The target is a copper-binding protein from unclassified Limnohabitans, possibly a single domain of it.

Target sequence: MVKFLKPMLSVLVLCGGLSCGMTGMAQTAPQTPQTRSSAAAFTEAEVKKVDLSTGKVTLRHGEIKSLDMPPMTMVFTVKDKSLLQGVVAGDQVRFVVVSENGKLVITELVK

Starting nanobody, numbered sequentially like the target: EVQLVESGGGLVQAGGSLRLSCVASGITIGNNVMAWYRQPPGNERDWVATIDGGDIDYADSVKGRFTVSRDNAKNTLYLQMNSLEPEDTATYYCWDQRHKIWGQGTLVTVSS

The two are predicted to dock like this:
């Protein structure tokens, strides 16, 4: 259980001074940006209801570890209504939720 | 000192009714997100119902038979269980999202 604490600190210190071997001009593949998010862990859910006009979605979700929330069905507000475009009842989705001012807000939702 | 205590469980015949209480002490339940769960003998804890302010959601298996209510003056969450079936046999737990606490459970046994 304590075996993983030390390797992570060593890697952080060594990255600052080296040019990566990826500086070649032949690199043409698209690179996905690294996303830094405190809620990077996605939670799986089934969509039960979508209310696009209010930006709300009812999800039957699995455990949300970041919130110590056990599985349940609950209504969430999305940060941006565009997250619900093309989302319908019955869809299987993955989402990220954060607590903003004591309110649970979905910041990412993907099929 | 800070705790949720369920009560009202017992033995009831199929078709009967029970009302469970979840009394909070050391905290105020207010409009917290709270939920009822149940754990049938030898099985995992299953979600039963959620209350979030005035919004209540139920598991399909209990919808129409179970009703959640909350009395803030008594700092108590209730689960009214009607038309009980043997499949409803379980230990029932309440849960509070804000304080991340569980009650100790109350056993409901439904005889056929």
């Amino acid at each position: 259980m304590v075996k993983f604490l030390k390797p992570m600190l060593s890697v952080l210190v060594l990255c600052g001074g080296l040019s990566c071997g990826m500086t070649g001009m032949a690199q043409t593949a698209p690179q996905t940006p690294q996303t830094r998010s405190s809620a990077a862990a996605f939670t799986e859910a089934e969509v039960k209801k979508v209310d696009l006009s209010t930006g709300k979605v009812t999800l039957r979700h699995g455990e949300i570890k970041s919130l110590d929330m056990p599985p349940m069905t609950m209504v969430f507000t999305v940060k941006d209504k565009s997250l619900l475009q093309g989302v319908v009842a019955g869809d299987q989705v993955r989402f990220v939720v954060v607590s903003e001012n004591g309110k649970l807000v979905i910041t990412e939702l993907v099929k | 000192e800070v705790q949720l205590v369920e009560s009202g469980g017992g033995l009831v015949q199929a078709g009967g009714s029970l009302r469970l209480s979840c009394v909070a002490s050391g905290i105020t339940i207010g409009n917290n997100v709270m939920a009822w769960y149940r754990q049938p003998p030898g099985n995992e804890r299953d979600w039963v119902a959620t209350i979030d302010g005035g919004d209540i959601d139920y598991a399909d298996s209990v919808k129409g038979r179970f009703t959640v209510s909350r009395d803030n003056a008594k700092n108590t969450l209730y689960l009214q269980m009607n038309s009980l079936e043997p499949e409803d046999t379980a230990t029932y737990y309440c849960w509070d999202q804000r304080h991340k606490i569980w009650g100790q459970g109350t056993l409901v046994t439904v005889s056929s």

All structures and outcomes here are computed predictions, and none has been checked by experiment.

## Round 1: CDR1

If we make V33W, do we lose predicted affinity? Yes, it falls sharply. The binder's V33 packs against target M74, but with tryptophan no reliable pose emerges. The large ring probably needs more room than this spot offers.

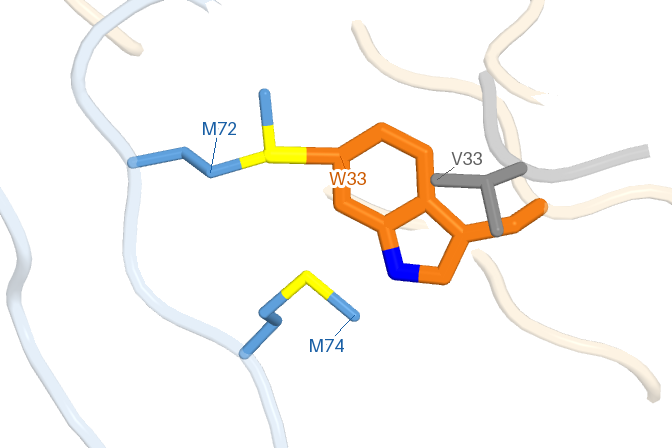
V33W near target M72 and M74, with the old side chain gray, the new one orange and target residues blue. Each close-up shows one of several predicted models, with close polar atoms joined by dashes; the text counts only contacts that most of the models share.

## Round 2: CDR2 and CDR3

Is predicted binding gained or reduced with D57S+W95K? Greatly reduced. The binder's D57 only grazes target T58 and T73 to V75, whereas W95 rests on target M69, P70 and M72. The variant has no dependable pose. Putting a charge against that nonpolar patch is a plausible cause, though the two substitutions are not separated here.

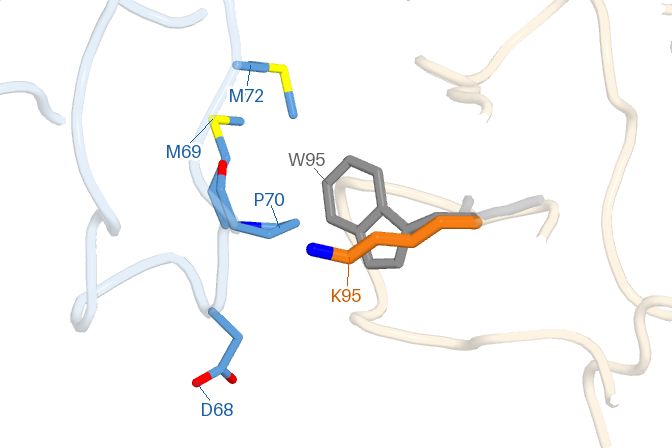
W95K laid onto the earlier pose, with target D68, M69, P70 and M72.

## Round 3: CDR2 and CDR3

How does T50R+K100N bind compared with the reference, our best design so far? It is predicted to bind about as well, in a different pose. The binder's T50 brushes target M72 and T73, while R50 packs on target V75 and hydrogen-bonds to T77, but nears the like-charged K56. N100 trades packing on target D68 for a hydrogen bond to the L67 backbone. Gains and costs may cancel, and the reference stays.

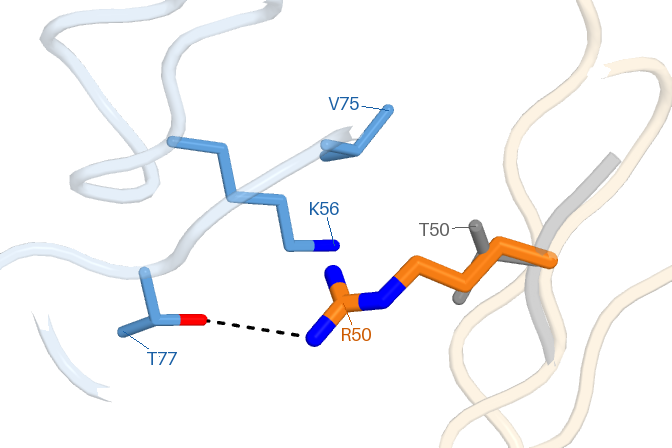
T50R with target K56, V75 and T77, the old binder laid onto the new pose.

## Round 4: CDR3

Does W95L make this binder stickier in the model? No, less sticky, and its pose becomes uncertain. Leucine is still hydrophobic, but probably cannot cover target M69, P70 and M72 as the broad tryptophan ring does.

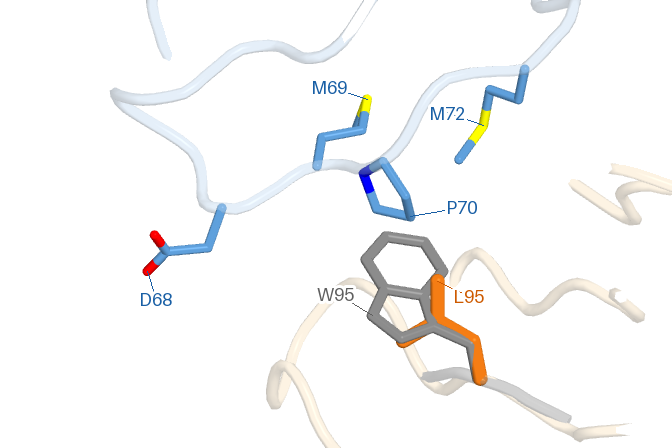
W95L laid onto the earlier pose, with target D68, M69, P70 and M72.

## Round 5: CDR2

Does predicted binding get worse or better with D52E? Worse, most likely. The binder's D52 hardly reaches target M74, and glutamate yields no trustworthy pose. A longer acid may push its charge toward the nonpolar methionine.

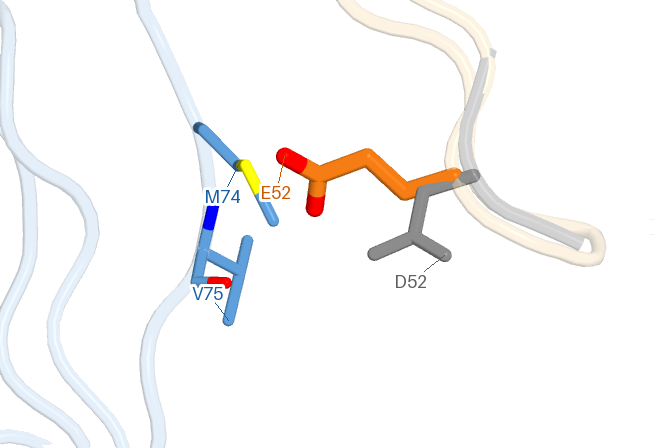
D52E laid onto the earlier pose, with target M74 and V75.

## Round 6: CDR3

If we make K100Y, do we lose predicted affinity? Yes, it falls, and the binder cannot be placed with confidence. Its K100 lies against the acidic target D68. The lost charge may not be the whole story, since neutral asparagine is tolerated alongside T50R; the bulky ring may also fit poorly.

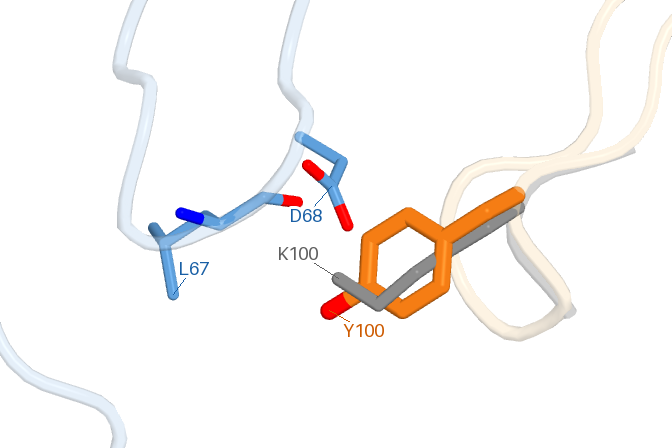
K100Y laid onto the earlier pose, with target L67 and D68.

## Round 7: CDR2 and CDR3

Is modelled binding gained or reduced with D57T+W95T? Much reduced, with no reliable pose. The binder's D57 touches the target only lightly, while small, polar threonine seems a poor replacement for W95 over target M69, P70 and M72. That suspicion fits round 4, although this pair cannot confirm it.

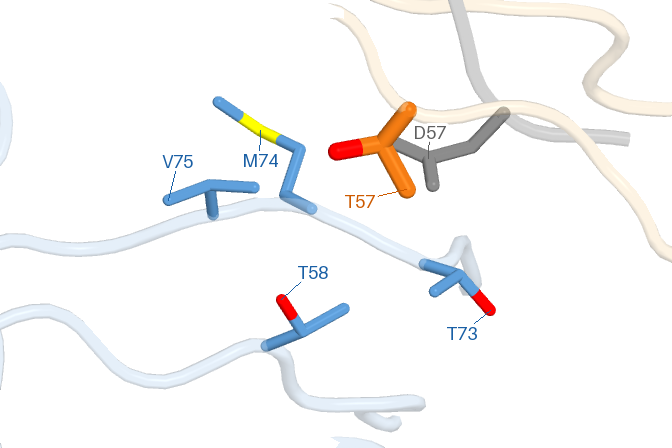
D57T with target T58, T73, M74 and V75.

## Round 8: CDR3

How does Q97F+K100R bind compared with the reference? About the same, by prediction. The binder's Q97 packs on target M69, and F97 adds target L67 and L104. R100 keeps the contact with target D68, also packing on L67 and hydrogen-bonding to its backbone. The contacts do not explain why nothing is gained, and the starting design remains the reference.

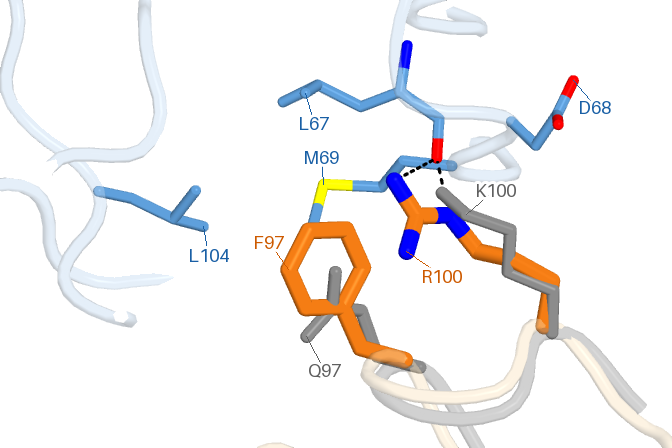
Q97F+K100R with target L67, D68, M69 and L104.

## Round 9: CDR1

Does V33L make this binder stickier in the model? Yes, far stickier. Where valine meets only target M74, leucine also reaches M72, and the binder's D55 now packs on target V75. Leucine seems to fill the space by the methionines without tryptophan's bulk. This variant becomes the reference.

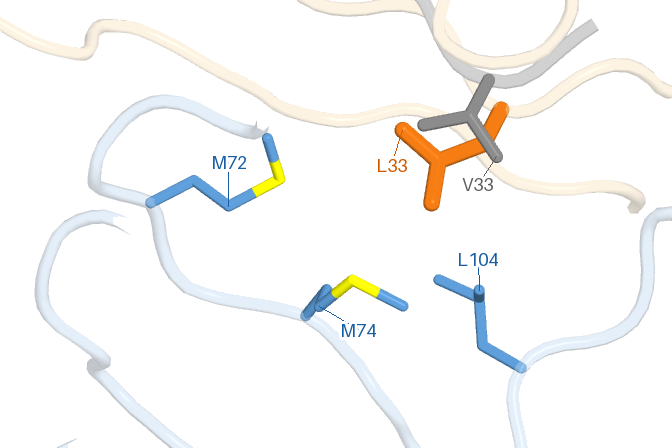
V33L with target M72, M74 and L104.

## Round 10: CDR2 and CDR3

Does predicted binding get worse or better with D52F+H99N? Better, most likely. The binder's D52 skims target M74 and V75, whereas F52 packs against M74, a natural pairing of aromatic ring and methionine. Binder position 99 has no steady target contact before or after. The contacts point to F52, but neither substitution is tested alone, and both carry forward.

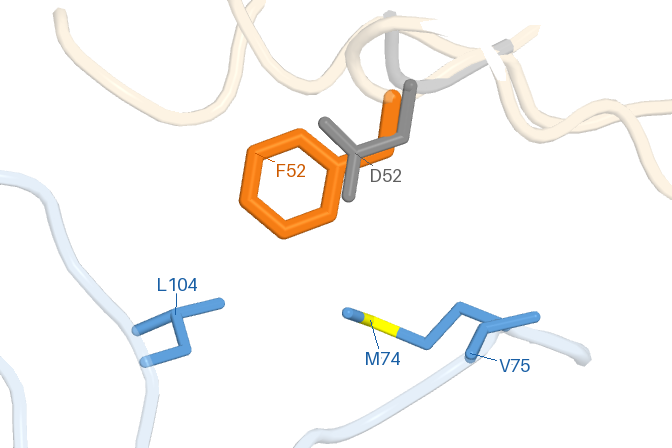
D52F with target M74, V75 and L104.

## Round 11: CDR2 and CDR3

If we make F52Y+Q97V, do we lose predicted affinity? Yes, a great deal. The binder's Y52 still packs on target M74, but V97 only grazes target M69 and M72, where Q97 packs on M69. The binder's W95 also loses its packing on both M69 and M72. Short, branched valine may unsettle this cluster, though the tyrosine hydroxyl could share the blame.

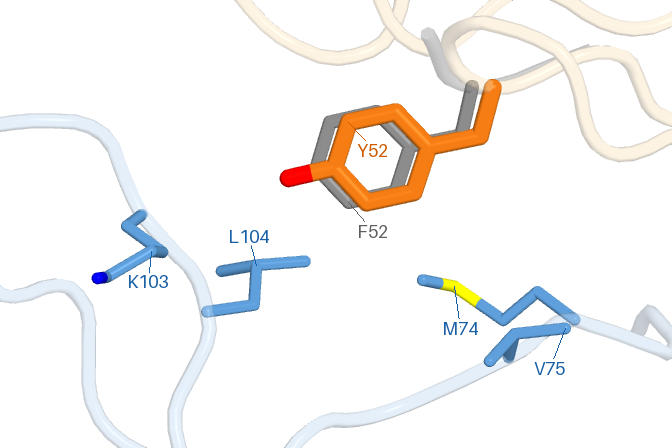
F52Y with target M74, V75, K103 and L104.

## Round 12: CDR2 and CDR3

Is predicted binding gained or reduced with D55F+Q97W? Strongly reduced. In the reference, D55 forms a salt bridge with target K56 and packs on V75; F55 makes no steady contact. W97 keeps target M69 and adds packing and backbone hydrogen bonds at L67 and D68, but the pose shifts.

The binder's L33 leaves target M74 for P70, which binder A35 also meets. Binder W47 swaps target M72 for P71, and binder Y37 loses its hydrogen bond to the P71 backbone. The new contacts apparently cannot replace the old ones, and either substitution could be responsible.

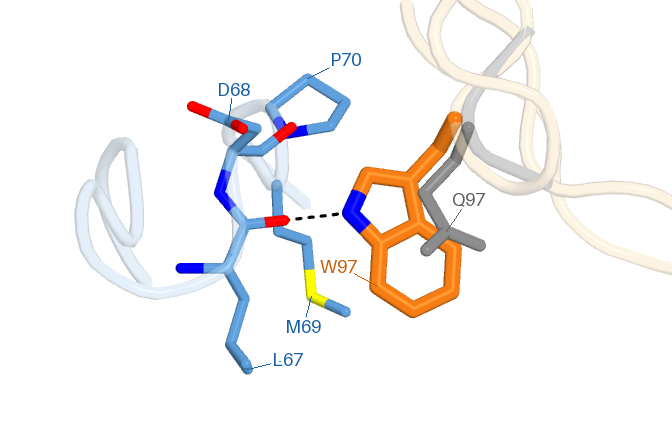
Q97W with target L67, D68, M69 and P70, the old binder laid onto the new pose.

## Round 13: CDR3

How does R98V bind compared with the reference? It is expected to bind about as well. The binder's R98 just brushes target G102, and valine has no steady contact, so there seems little to lose. The reference keeps R98.

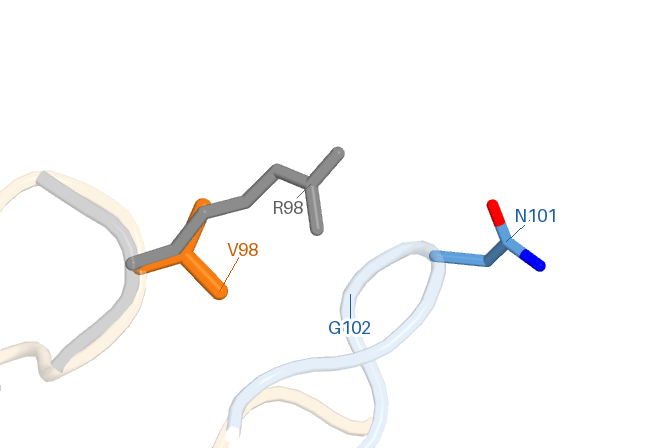
R98V with target N101 and G102.

## Round 14: CDR2 and CDR3

Does D55W+W95I make this binder stickier in the model? No, far less sticky, with no dependable pose. The pair removes both the acid that meets target K56 and V75 and the ring that covers target M69, P70 and M72. Either loss could matter.

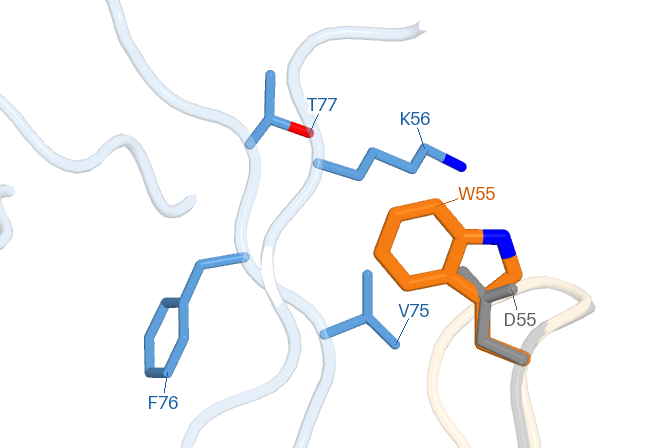
D55W laid onto the earlier pose, with target K56, V75, F76 and T77.

## Round 15: CDR3

Does predicted binding get worse or better with Q97Y? Better, most likely. Tyrosine keeps glutamine's contact with target M69 and extends to L104. The added nonpolar packing seems to outweigh a lost salt bridge between binder K100 and target D68. Phenylalanine also reaches L104 in round 8 without a gain, but in another background and paired with K100R. Q97Y joins the reference.

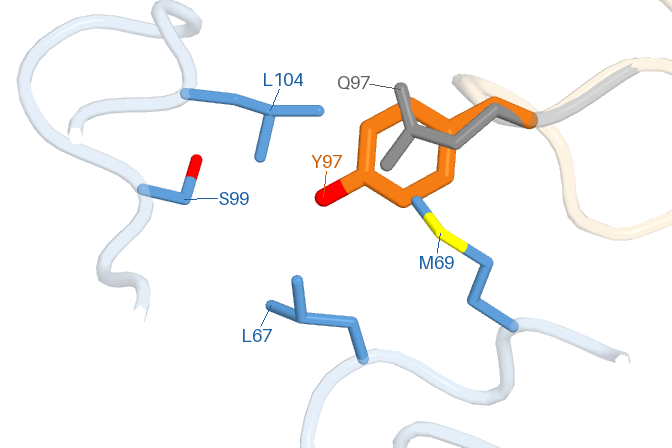
Q97Y with target L67, M69, S99 and L104.

## Round 16: CDR1

If we make L33G, do we lose predicted affinity? Yes, it drops steeply, and no reliable pose remains. The binder's L33 packs on target M74. Glycine has no side chain to do so and may also loosen the loop.

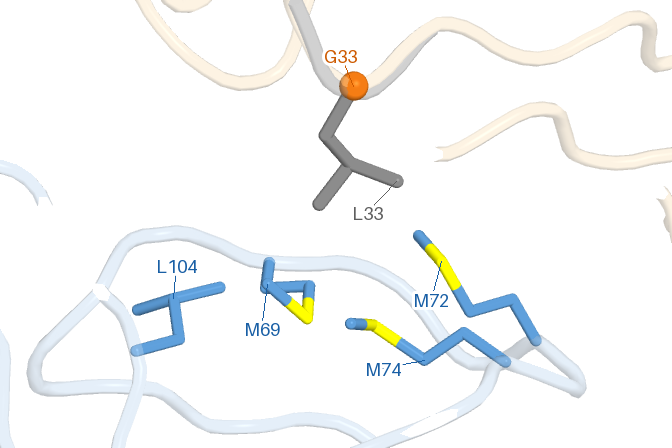
L33G laid onto the earlier pose, with target M69, M72, M74 and L104.

## Round 17: CDR3

Is modelled binding gained or reduced with Y97P? Greatly reduced, and the pose is uncertain. Proline probably cannot span target M69 and L104 as tyrosine does, and its constrained backbone may distort the binder's CDR3.

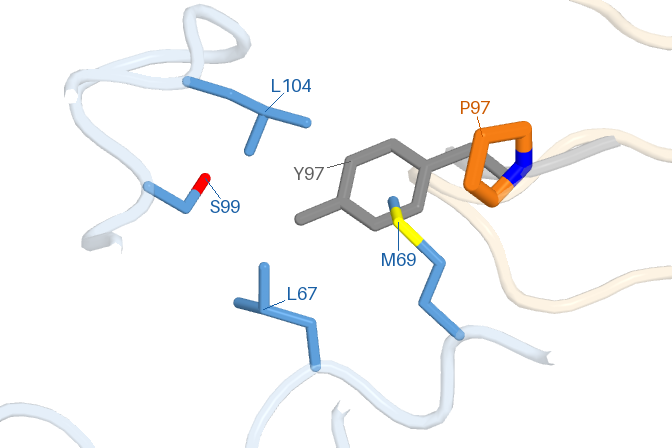
Y97P with target L67, M69, S99 and L104.

## Round 18: CDR2

How does D57S bind compared with the reference? Much the same, by prediction, so D57 stays. Both side chains pack on target T73, so the charge appears dispensable. This points to W95K as the main problem in round 2, although the background has since changed.

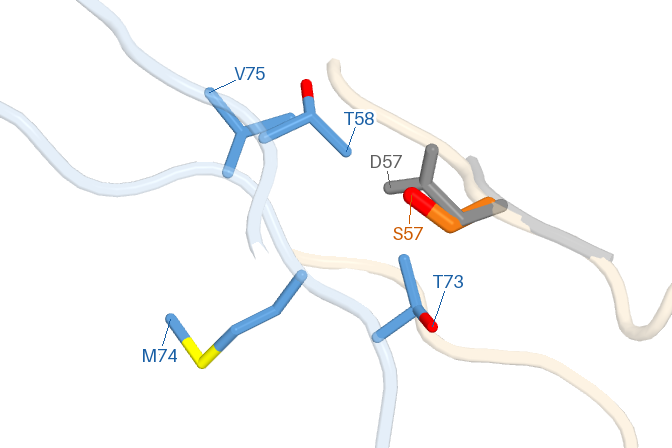
D57S with target T58, T73, M74 and V75.

## What the predictions favor

The best design overall carries V33L+D52F+H99N+Q97Y. It has a confidently modelled interface and is predicted to bind far better than the start.

Final sequence: EVQLVESGGGLVQAGGSLRLSCVASGITIGNNLMAWYRQPPGNERDWVATIFGGDIDYADSVKGRFTVSRDNAKNTLYLQMNSLEPEDTATYYCWDYRNKIWGQGTLVTVSS

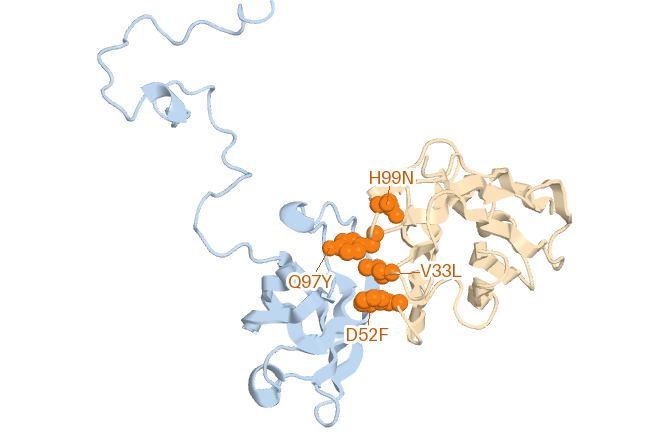
The final complex, with the target pale blue, the binder pale orange and side chains that differ from the start as orange spheres.

The predictions favor well-fitted nonpolar cover for the target's M69 to M74 stretch, which runs from a loop into a strand. Target M74 is best served by a medium aliphatic residue at binder 33, leucine here, with phenylalanine rather than an acid at 52. Target M69, P70 and M72 suit the broad ring of binder W95, while tyrosine at 97 links target M69 to L104.

The binder's framework, never varied here, completes the cover: Y37 and W102 rest on target P70, W47 lies on M72 and T73, and Y37 hydrogen-bonds to the P71 backbone. Among the polar residues, binder T50 hydrogen-bonds to the target T73 backbone, D55 pairs with target K56, and K100 lies against target D68. Binder positions 57 and 98 tolerate serine and valine, respectively.

The predictions argue against replacing binder W95, and against glycine or tryptophan at 33, glutamate at 52, proline at 97 and tyrosine at 100. Aromatics at 55 and valine or tryptophan at 97 also look risky, though they are seen only in paired substitutions.